# Shaping a minibinder for an Azospirillum plasmid stabilization protein

The target, a plasmid stabilization protein from Azospirillum: MEPGSDASRVPCIPQGRQGRLTALRVIQSPRAKRDVIDHYTRIGLRNEDAAEHFLMAVARAVSRIAERPDIGSTRLWRNPALRGVRAWPVIGFERYIVYYRRQTPDSLRILRLLHGAVLPEGALRTPD

The starting minibinder, 64 residues long: SLEEYVEEKAEELQNKELTPEEKREIIREVFRPLRESIESGEGEEAIELFLEVFEKFLYYFINQ

Folding the sequences together gives this model.
């Protein structure tokens, strides 16, 4: 139980389903949120149903990471500031990869949602 | 209000009796107007609204 450490966090609302007393709290960076919008709109220009599937797939990927944060693969980052960053593909849209790291013992931060053609080390070095 | 509408739709998605097609229809109903607003050039306000709506939906998926 760790309410109130950050005013932007979700307020105290009914707990989720049974089985887990706590899932890791998810913090989405501003860039990750924009990544979702950018991909969603781009996909939707070509196929509206695919765009809806994409949103659901992203939500499932983040939920999976929140339940089991160690499932994402680690990378050999040259930049030591990226130590601990893990990568997990969006199932069903495997060219899209969620980059995240554990932020506190009970929270994780989604850093970016990048297409696999993007070189992640450069993209993850944004000043924000 | 919009917040009540979004919360109701997010809760509907947790209904175990829904088919995948029914779930997609709910997502489409909520997000299509937002996407259309972003595409039409009303983007900044629509983008902020999209972010708020998506965070509420993500919250429900994480806390299932």
């Amino acid at each position: 139980m760790e309410p109130g450490s950050d005013a932007s966090r979700v307020p105290c609302i009914p707990q989720g389903r049974q089985g887990r007393l706590t899932a890791l709290r998810v913090i989405q960076s501003p860039r990750a949120k924009r990544d979702v919008i950018d991909h969603y709109t781009r996909i939707g220009l070509r196929n509206e149903d695919a765009a809806e599937h994409f949103l659901m797939a992203v939500a499932r990927a983040v939920s999976r990471i929140a339940e089991r944060p160690d499932i994402g693969s680690t990378r050999l980052w040259r930049n030591p500031a990226l130590r601990g960053v893990r990568a997990w593909p969006v199932i069903g849209f495997e060219r899209y990869i969620v980059y995240y790291r554990r932020q506190t013992p009970d929270s994780l931060r989604i850093l970016r949602l990048l297409h696999g053609a993007v070189l992640p080390e450069g993209a993850l070095r944004t000043p924000d | 209000s919009l917040e009540e509408y979004v919360e109701e739709k997010a809760e509907e998605l947790q209904n175990k009796e829904l088919t995948p097609e029914e779930k997609r229809e709910i997502i489409r109903e909520v997000f299509r107007p937002l996407r259309e607003s972003i595409e039409s050039g009303e983007g900044e306000e629509a983008i902020e609204l999209f972010l708020e709506v998506f965070e509420k939906f993500l919250y429900y998926f994480i806390n299932q």

The site is largely helical. Target V36, I37, Y40, L55 and M56 form a hydrophobic surface, bordered by basic K33 and acidic E48, D49 and E52. The binder meets it with helices 2 and 3.

Every structure and outcome here comes from computation, and none is measured in the laboratory. Each trial edits the baseline, the best design so far, and is judged against it.

## The aromatic contacts

Problem: Binder F54, on helix 3, rests against target V36 and L55. Is the F54N variant predicted to bind more strongly than the baseline, or more weakly?

Solution: More weakly, so F54 stays. The variant cannot be placed reliably, but a small, polar asparagine probably covers this hydrophobic patch poorly.

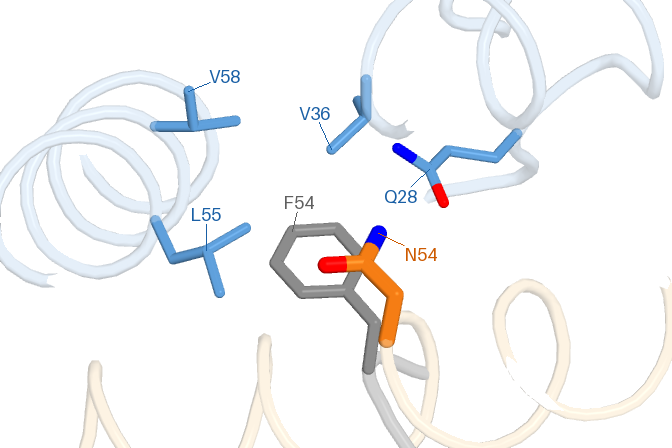
F54N near target Q28, V36, L55 and V58, with the old side chain gray, the new one orange and target residues blue. Each close-up shows one of several predicted models, with close polar atoms joined by dashes; the text goes by what most predictions agree on, which may be fewer bonds.

Problem: Binder F31, on helix 2, lies against target Y40 and L55. What does F31W do to predicted binding?

Solution: It impairs it, and the edit is dropped. The new contacts are uncertain, though tryptophan's double ring may be too bulky here.

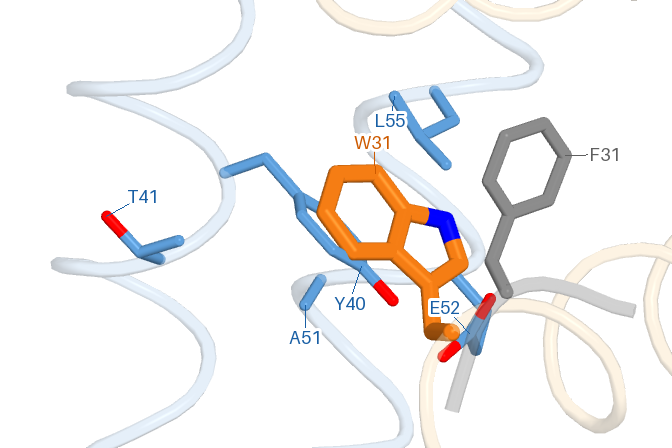
F31W laid onto the earlier design's pose, near target Y40, T41, A51, E52 and L55.

Problem: F31Y adds a hydroxyl to that same ring beside target Y40 and L55. How would you characterise the outcome?

Solution: Predicted binding is impaired, and F31 remains. No dependable arrangement emerges. The hydroxyl may crowd the site or be buried without a partner.

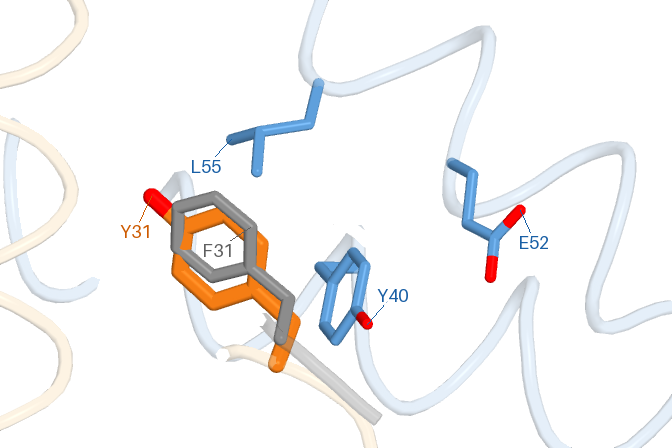
F31Y beside target Y40, E52 and L55.

Problem: Binder F61, near the end of helix 3, touches target M56 and A59. Which way does predicted binding move with F61Y?

Solution: Upward, and F61Y joins the baseline. Y61 leaves target M56, keeps A59 and reaches R60 and S63. Tyrosine plausibly suits this more polar edge, where its ring can pack while its hydroxyl stays near water.

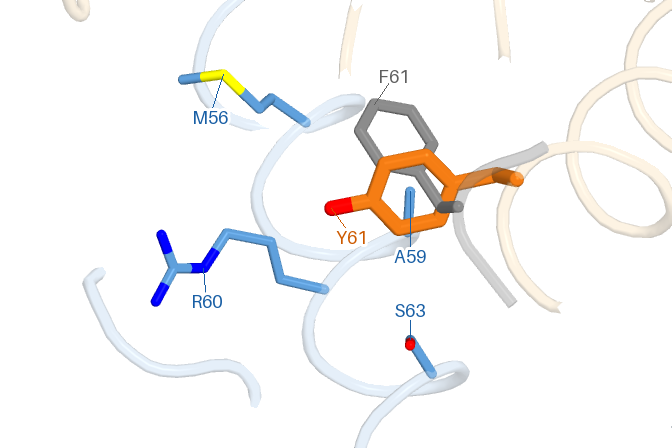
F61Y beside target M56, A59, R60 and S63.

## The rim and the centre

Problem: Binder E39, on helix 2, only grazes target T41 and L45. Does E39Q weaken or strengthen the modelled association?

Solution: Neither appreciably, so the baseline keeps E39. Q39 skims the same residues, which may be why its loss of charge matters little. Elsewhere, binder R28 loses a salt bridge to target E52.

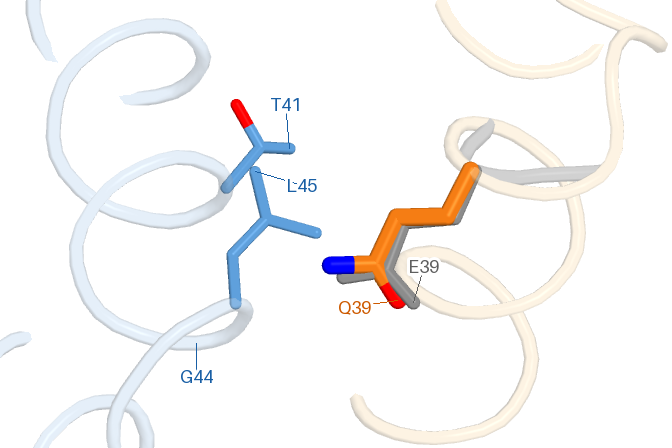
E39Q near target T41, G44 and L45, with the old binder laid onto the new pose.

Problem: F31L puts leucine where the binder's ring meets target Y40 and L55. Is that a predicted gain or loss for binding?

Solution: A large loss, and F31 stays. The variant's placement is uncertain, but leucine, though hydrophobic, probably lacks the reach and flat face needed here.

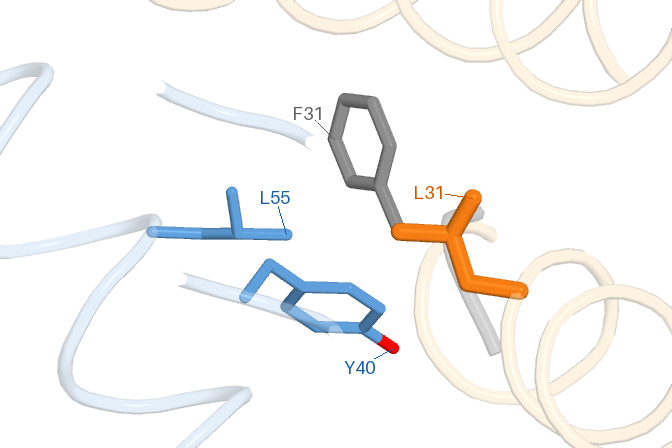
F31L beside target Y40 and L55.

Problem: F54Q replaces the binder ring on target V36 and L55 with glutamine. Should we expect a stronger binder or a weaker one?

Solution: A weaker one is predicted, so F54 remains. Q54 hydrogen-bonds to target Q28 and still touches V36, but loses L55. Binder K23 also no longer sits near the like charge of target R60. With both asparagine and glutamine faring worse, hydrophobic coverage seems worth more here than a polar bond.

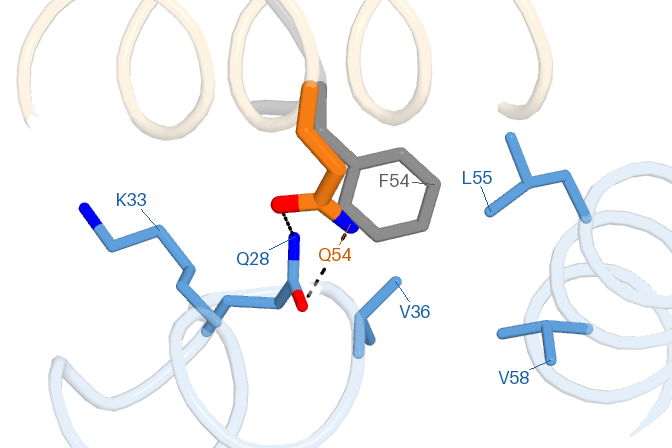
F54Q among target Q28, K33, V36, L55 and V58.

Problem: The baseline now carries Y61, and its F31 still meets target Y40 and L55. What does F31W do in this setting?

Solution: It again impairs predicted binding and is discarded. No trustworthy placement appears, and excess bulk remains a plausible cause.

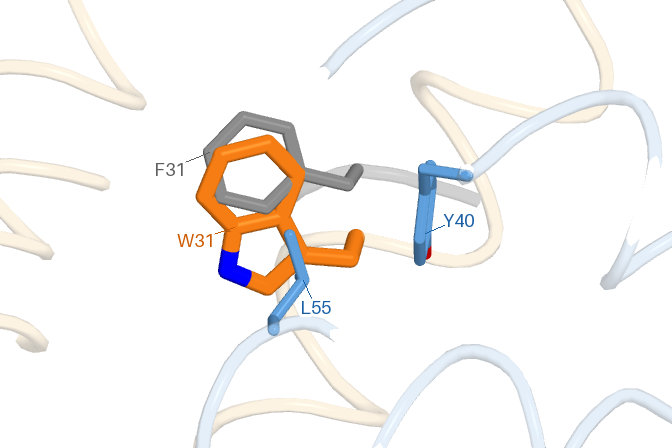
F31W beside target Y40 and L55.

## The charged flanks

Problem: Binder E55, on helix 3, forms a salt bridge with target K33. How would you describe binding after E55V?

Solution: Severely impaired in the prediction, so E55 stays. The new contacts are unresolved, but valine cannot pair with lysine's charge and is also less suited to a helix. Either could contribute.

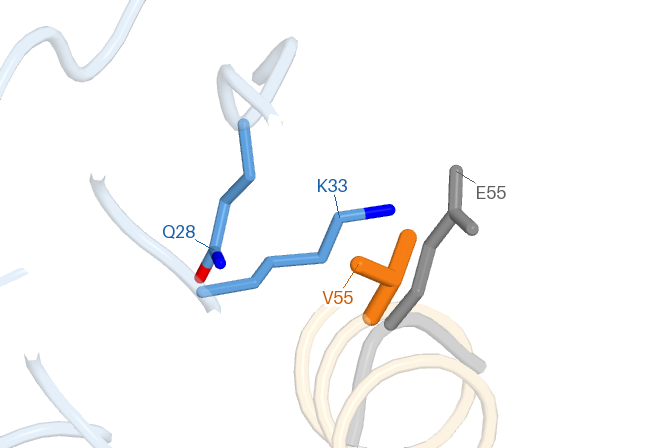
E55V laid onto the earlier design's pose, near target Q28 and K33.

Problem: Binder E36, on helix 2, has no lasting contact with the target. In which direction does E36R move computed binding?

Solution: Upward, and E36R is carried forward. R36 forms a salt bridge with target E48. Binder R32 gains a backbone hydrogen bond to target Y40 and a salt bridge to D49, while binder R28 loses its bridge to target E52. A positive charge likely complements this acidic patch better than a negative one.

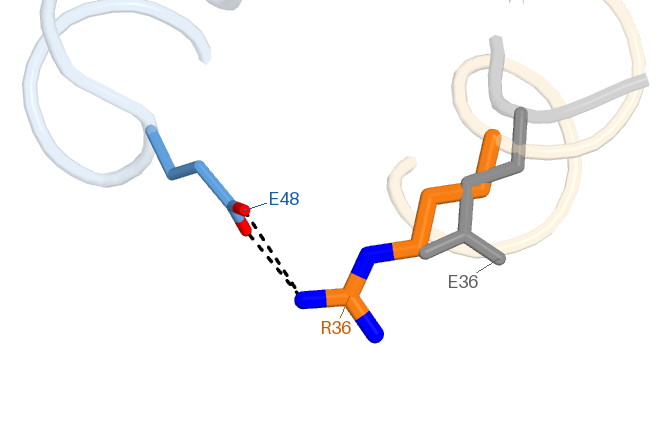
E36R beside target E48.

Problem: Binder R32, on helix 2, now pairs with target E48, D49 and E52 and has that backbone bond to Y40. Does R32I strengthen or weaken the predicted association?

Solution: It weakens it greatly, and R32 is retained. The complex cannot be modelled with confidence. Short, uncharged isoleucine presumably cannot sustain the polar network around the arginine.

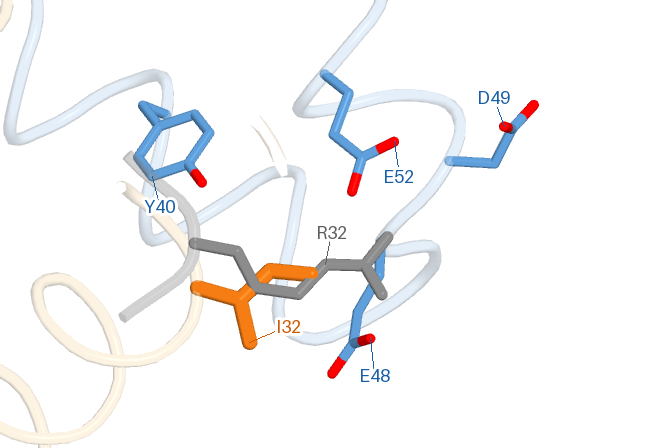
R32I among target Y40, E48, D49 and E52.

Problem: Binder R36 pairs with target E48. Would R36Q, polar but neutral, be a gain or a loss?

Solution: A loss in predicted binding, so R36 stays. Q36 makes no consistent target contact. Binder R32 loses its bond to target Y40 and its bridges to D49 and E52, although binder R28 regains target E52. This suggests that the positive charge at position 36 matters, beyond the mere absence of glutamate.

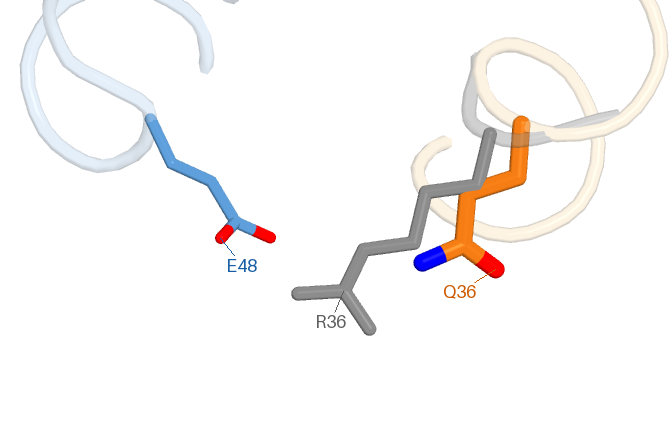
R36Q beside target E48.

Problem: Binder R28, on helix 2, forms a salt bridge with target D49 and leans on E52. Does R28K make a stronger or a weaker predicted binder?

Solution: A stronger one, and R28K enters the baseline. K28 still leans on target E52 but has no bridge to D49. The contacts do not explain the improvement.

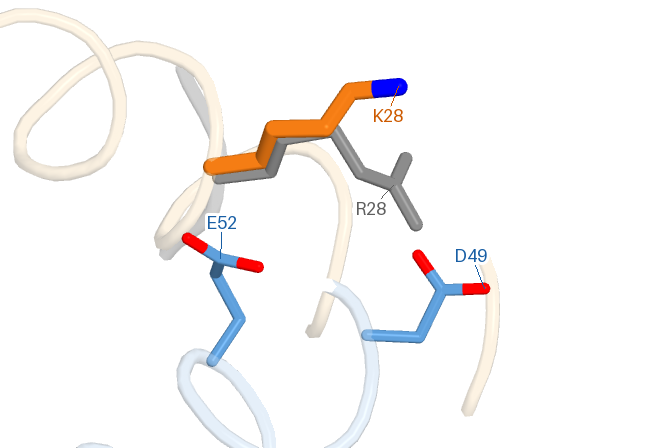
R28K beside target D49 and E52.

## The face of helix 3

Problem: Binder F57 only brushes target A59. What does F57A do to modelled binding?

Solution: It impairs it sharply, so F57 stays. The variant has no reliable placement, and so light a contact hardly explains the drop. The ring may support the binder's own fold or position its neighbours.

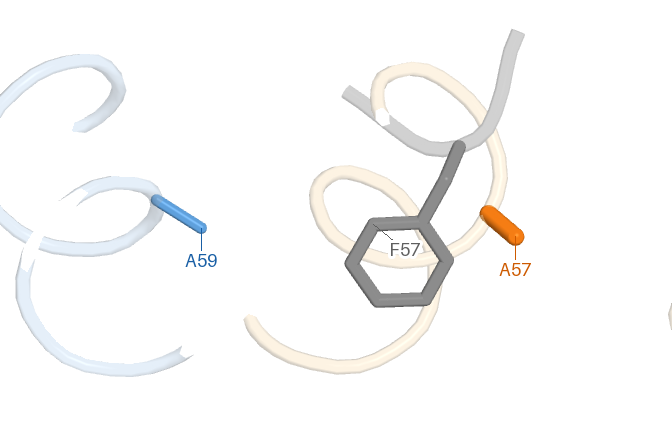
F57A beside target A59.

Problem: Binder L58 nestles against target Q28, A59 and V62. How would you characterise the effect of L58V?

Solution: Predicted binding is heavily impaired, and L58 is kept. V58 touches target A59 and V62 but misses Q28. Elsewhere, binder R24, I47 and F54 gain contact with target M56, I37 and V58, respectively. However, binder R32 loses packing on target E52, binder R35 its bridge to E52, and binder Y61 its contact with target S63. The shorter, branched valine may shift how the whole binder sits.

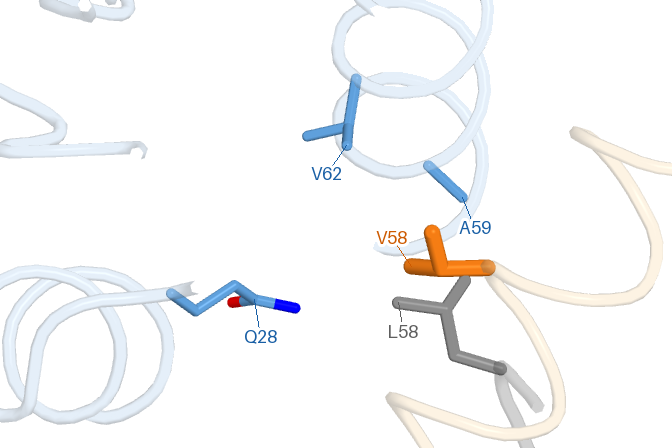
L58V near target Q28, A59 and V62, with the old binder laid onto the new pose.

Problem: Binder F50 sits against target I37, Y40 and L55. Which way does predicted binding go with F50H?

Solution: Steeply downward, so F50 remains. The new contacts cannot be read reliably. Histidine keeps a ring, but is probably too small and polar for these hydrophobic neighbours.

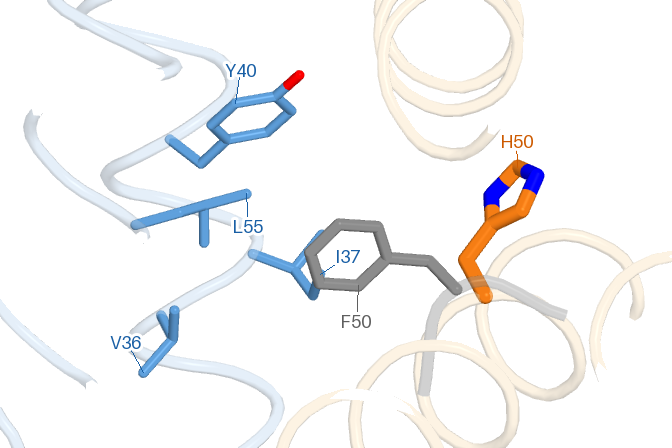
F50H among target V36, I37, Y40 and L55.

## The face of helix 2

Problem: With K28 in the baseline, binder R36 still pairs with target E48. Does R36E, restoring the starting residue, weaken or strengthen the computed association?

Solution: It weakens it greatly, and R36 stays. E36 finds no steady partner. Binder R32 loses its bond to target Y40, its bridge to D49 and its packing on E52, though binder E55 gains packing on target K33. Repulsion from the acidic patch likely adds to the cost of losing the positive charge.

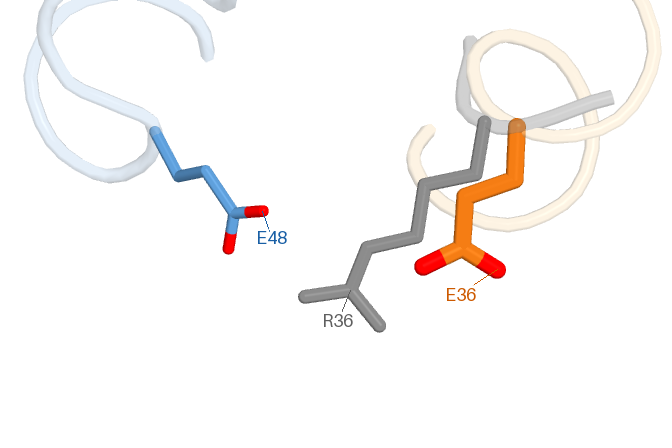
R36E beside target E48.

Problem: Binder E39 now lightly touches target T41, G44 and L45. On a baseline carrying R36 and K28, would E39Q be a gain or a loss?

Solution: A predicted gain, and E39Q is adopted. Q39 hydrogen-bonds to the backbone of target T41 and lies against T41 and L45, while binder R35 gains packing on target E48. The same edit makes little difference on the earlier baseline, so the intervening edits may position the amide to donate this bond.

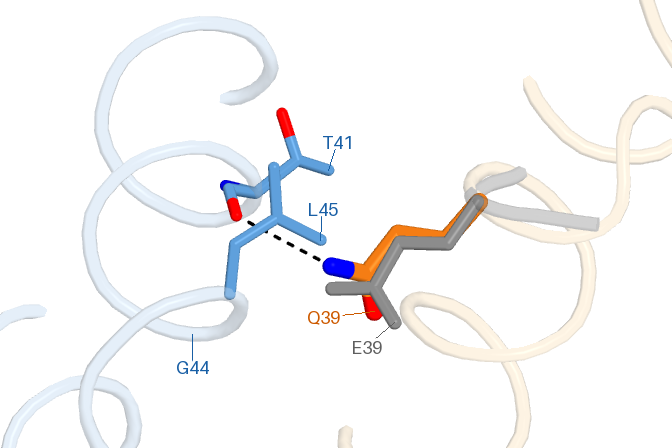
E39Q beside target T41, G44 and L45.

Problem: Binder F31 now has a backbone hydrogen bond to target Y40, besides resting on Y40 and L55. Is the F31L variant of this baseline a stronger or a weaker binder?

Solution: A far weaker one in the prediction, so F31 stays. L31 keeps its bond and packing with target Y40 but loses L55. Binder I27 also loses target E52, L55 and M56, while binder F57 settles onto target M56 and A59. Given the tryptophan and tyrosine results, phenylalanine seems to span this site without excess bulk or polarity.

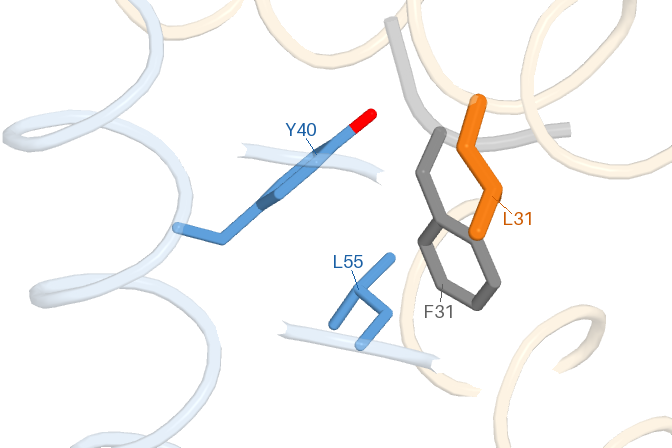
F31L beside target Y40 and L55.

## The whole interface

The best design carries R28K, E36R, E39Q and F61Y. It is predicted to bind far better than the starting design, and its interface is modelled with confidence.

Its sequence: SLEEYVEEKAEELQNKELTPEEKREIIKEVFRPLRRSIQSGEGEEAIELFLEVFEKFLYYYINQ

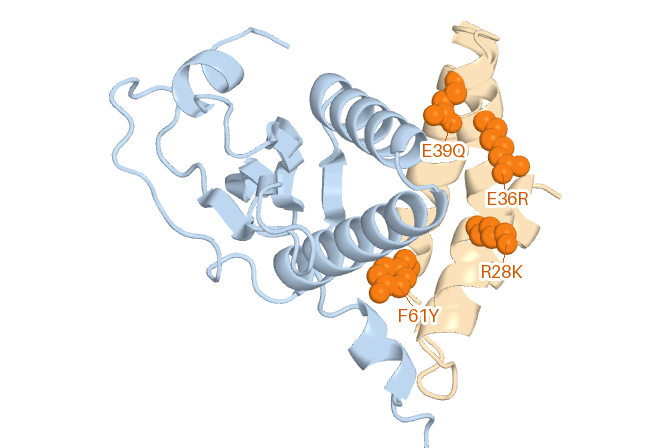
The final complex, with the target pale blue, the binder pale orange and side chains that differ from the start as orange spheres.

What, then, does this target want? At the centre, the predictions favor phenylalanine at binder positions 31, 50 and 54, covering target V36, I37, Y40 and L55. Along helix 3 they favor the reach of L58, the bulk of F57 despite its light contact, and tyrosine at 61 beside target R60 and S63.

On the flanks, they favor complementary charges: binder R32 and R36 facing the target's acidic patch, and binder E55 facing target K33. Lysine is preferred to arginine at binder position 28, for reasons the contacts leave open, and glutamine helps at 39 when it can reach the backbone of target T41.

The predictions argue against polar replacements at binder positions 50 and 54, a larger, smaller or hydroxylated side chain at 31, and shorter ones at 57 and 58. They also disfavor removing the charge at 32, 36 or 55, or reversing it at 36.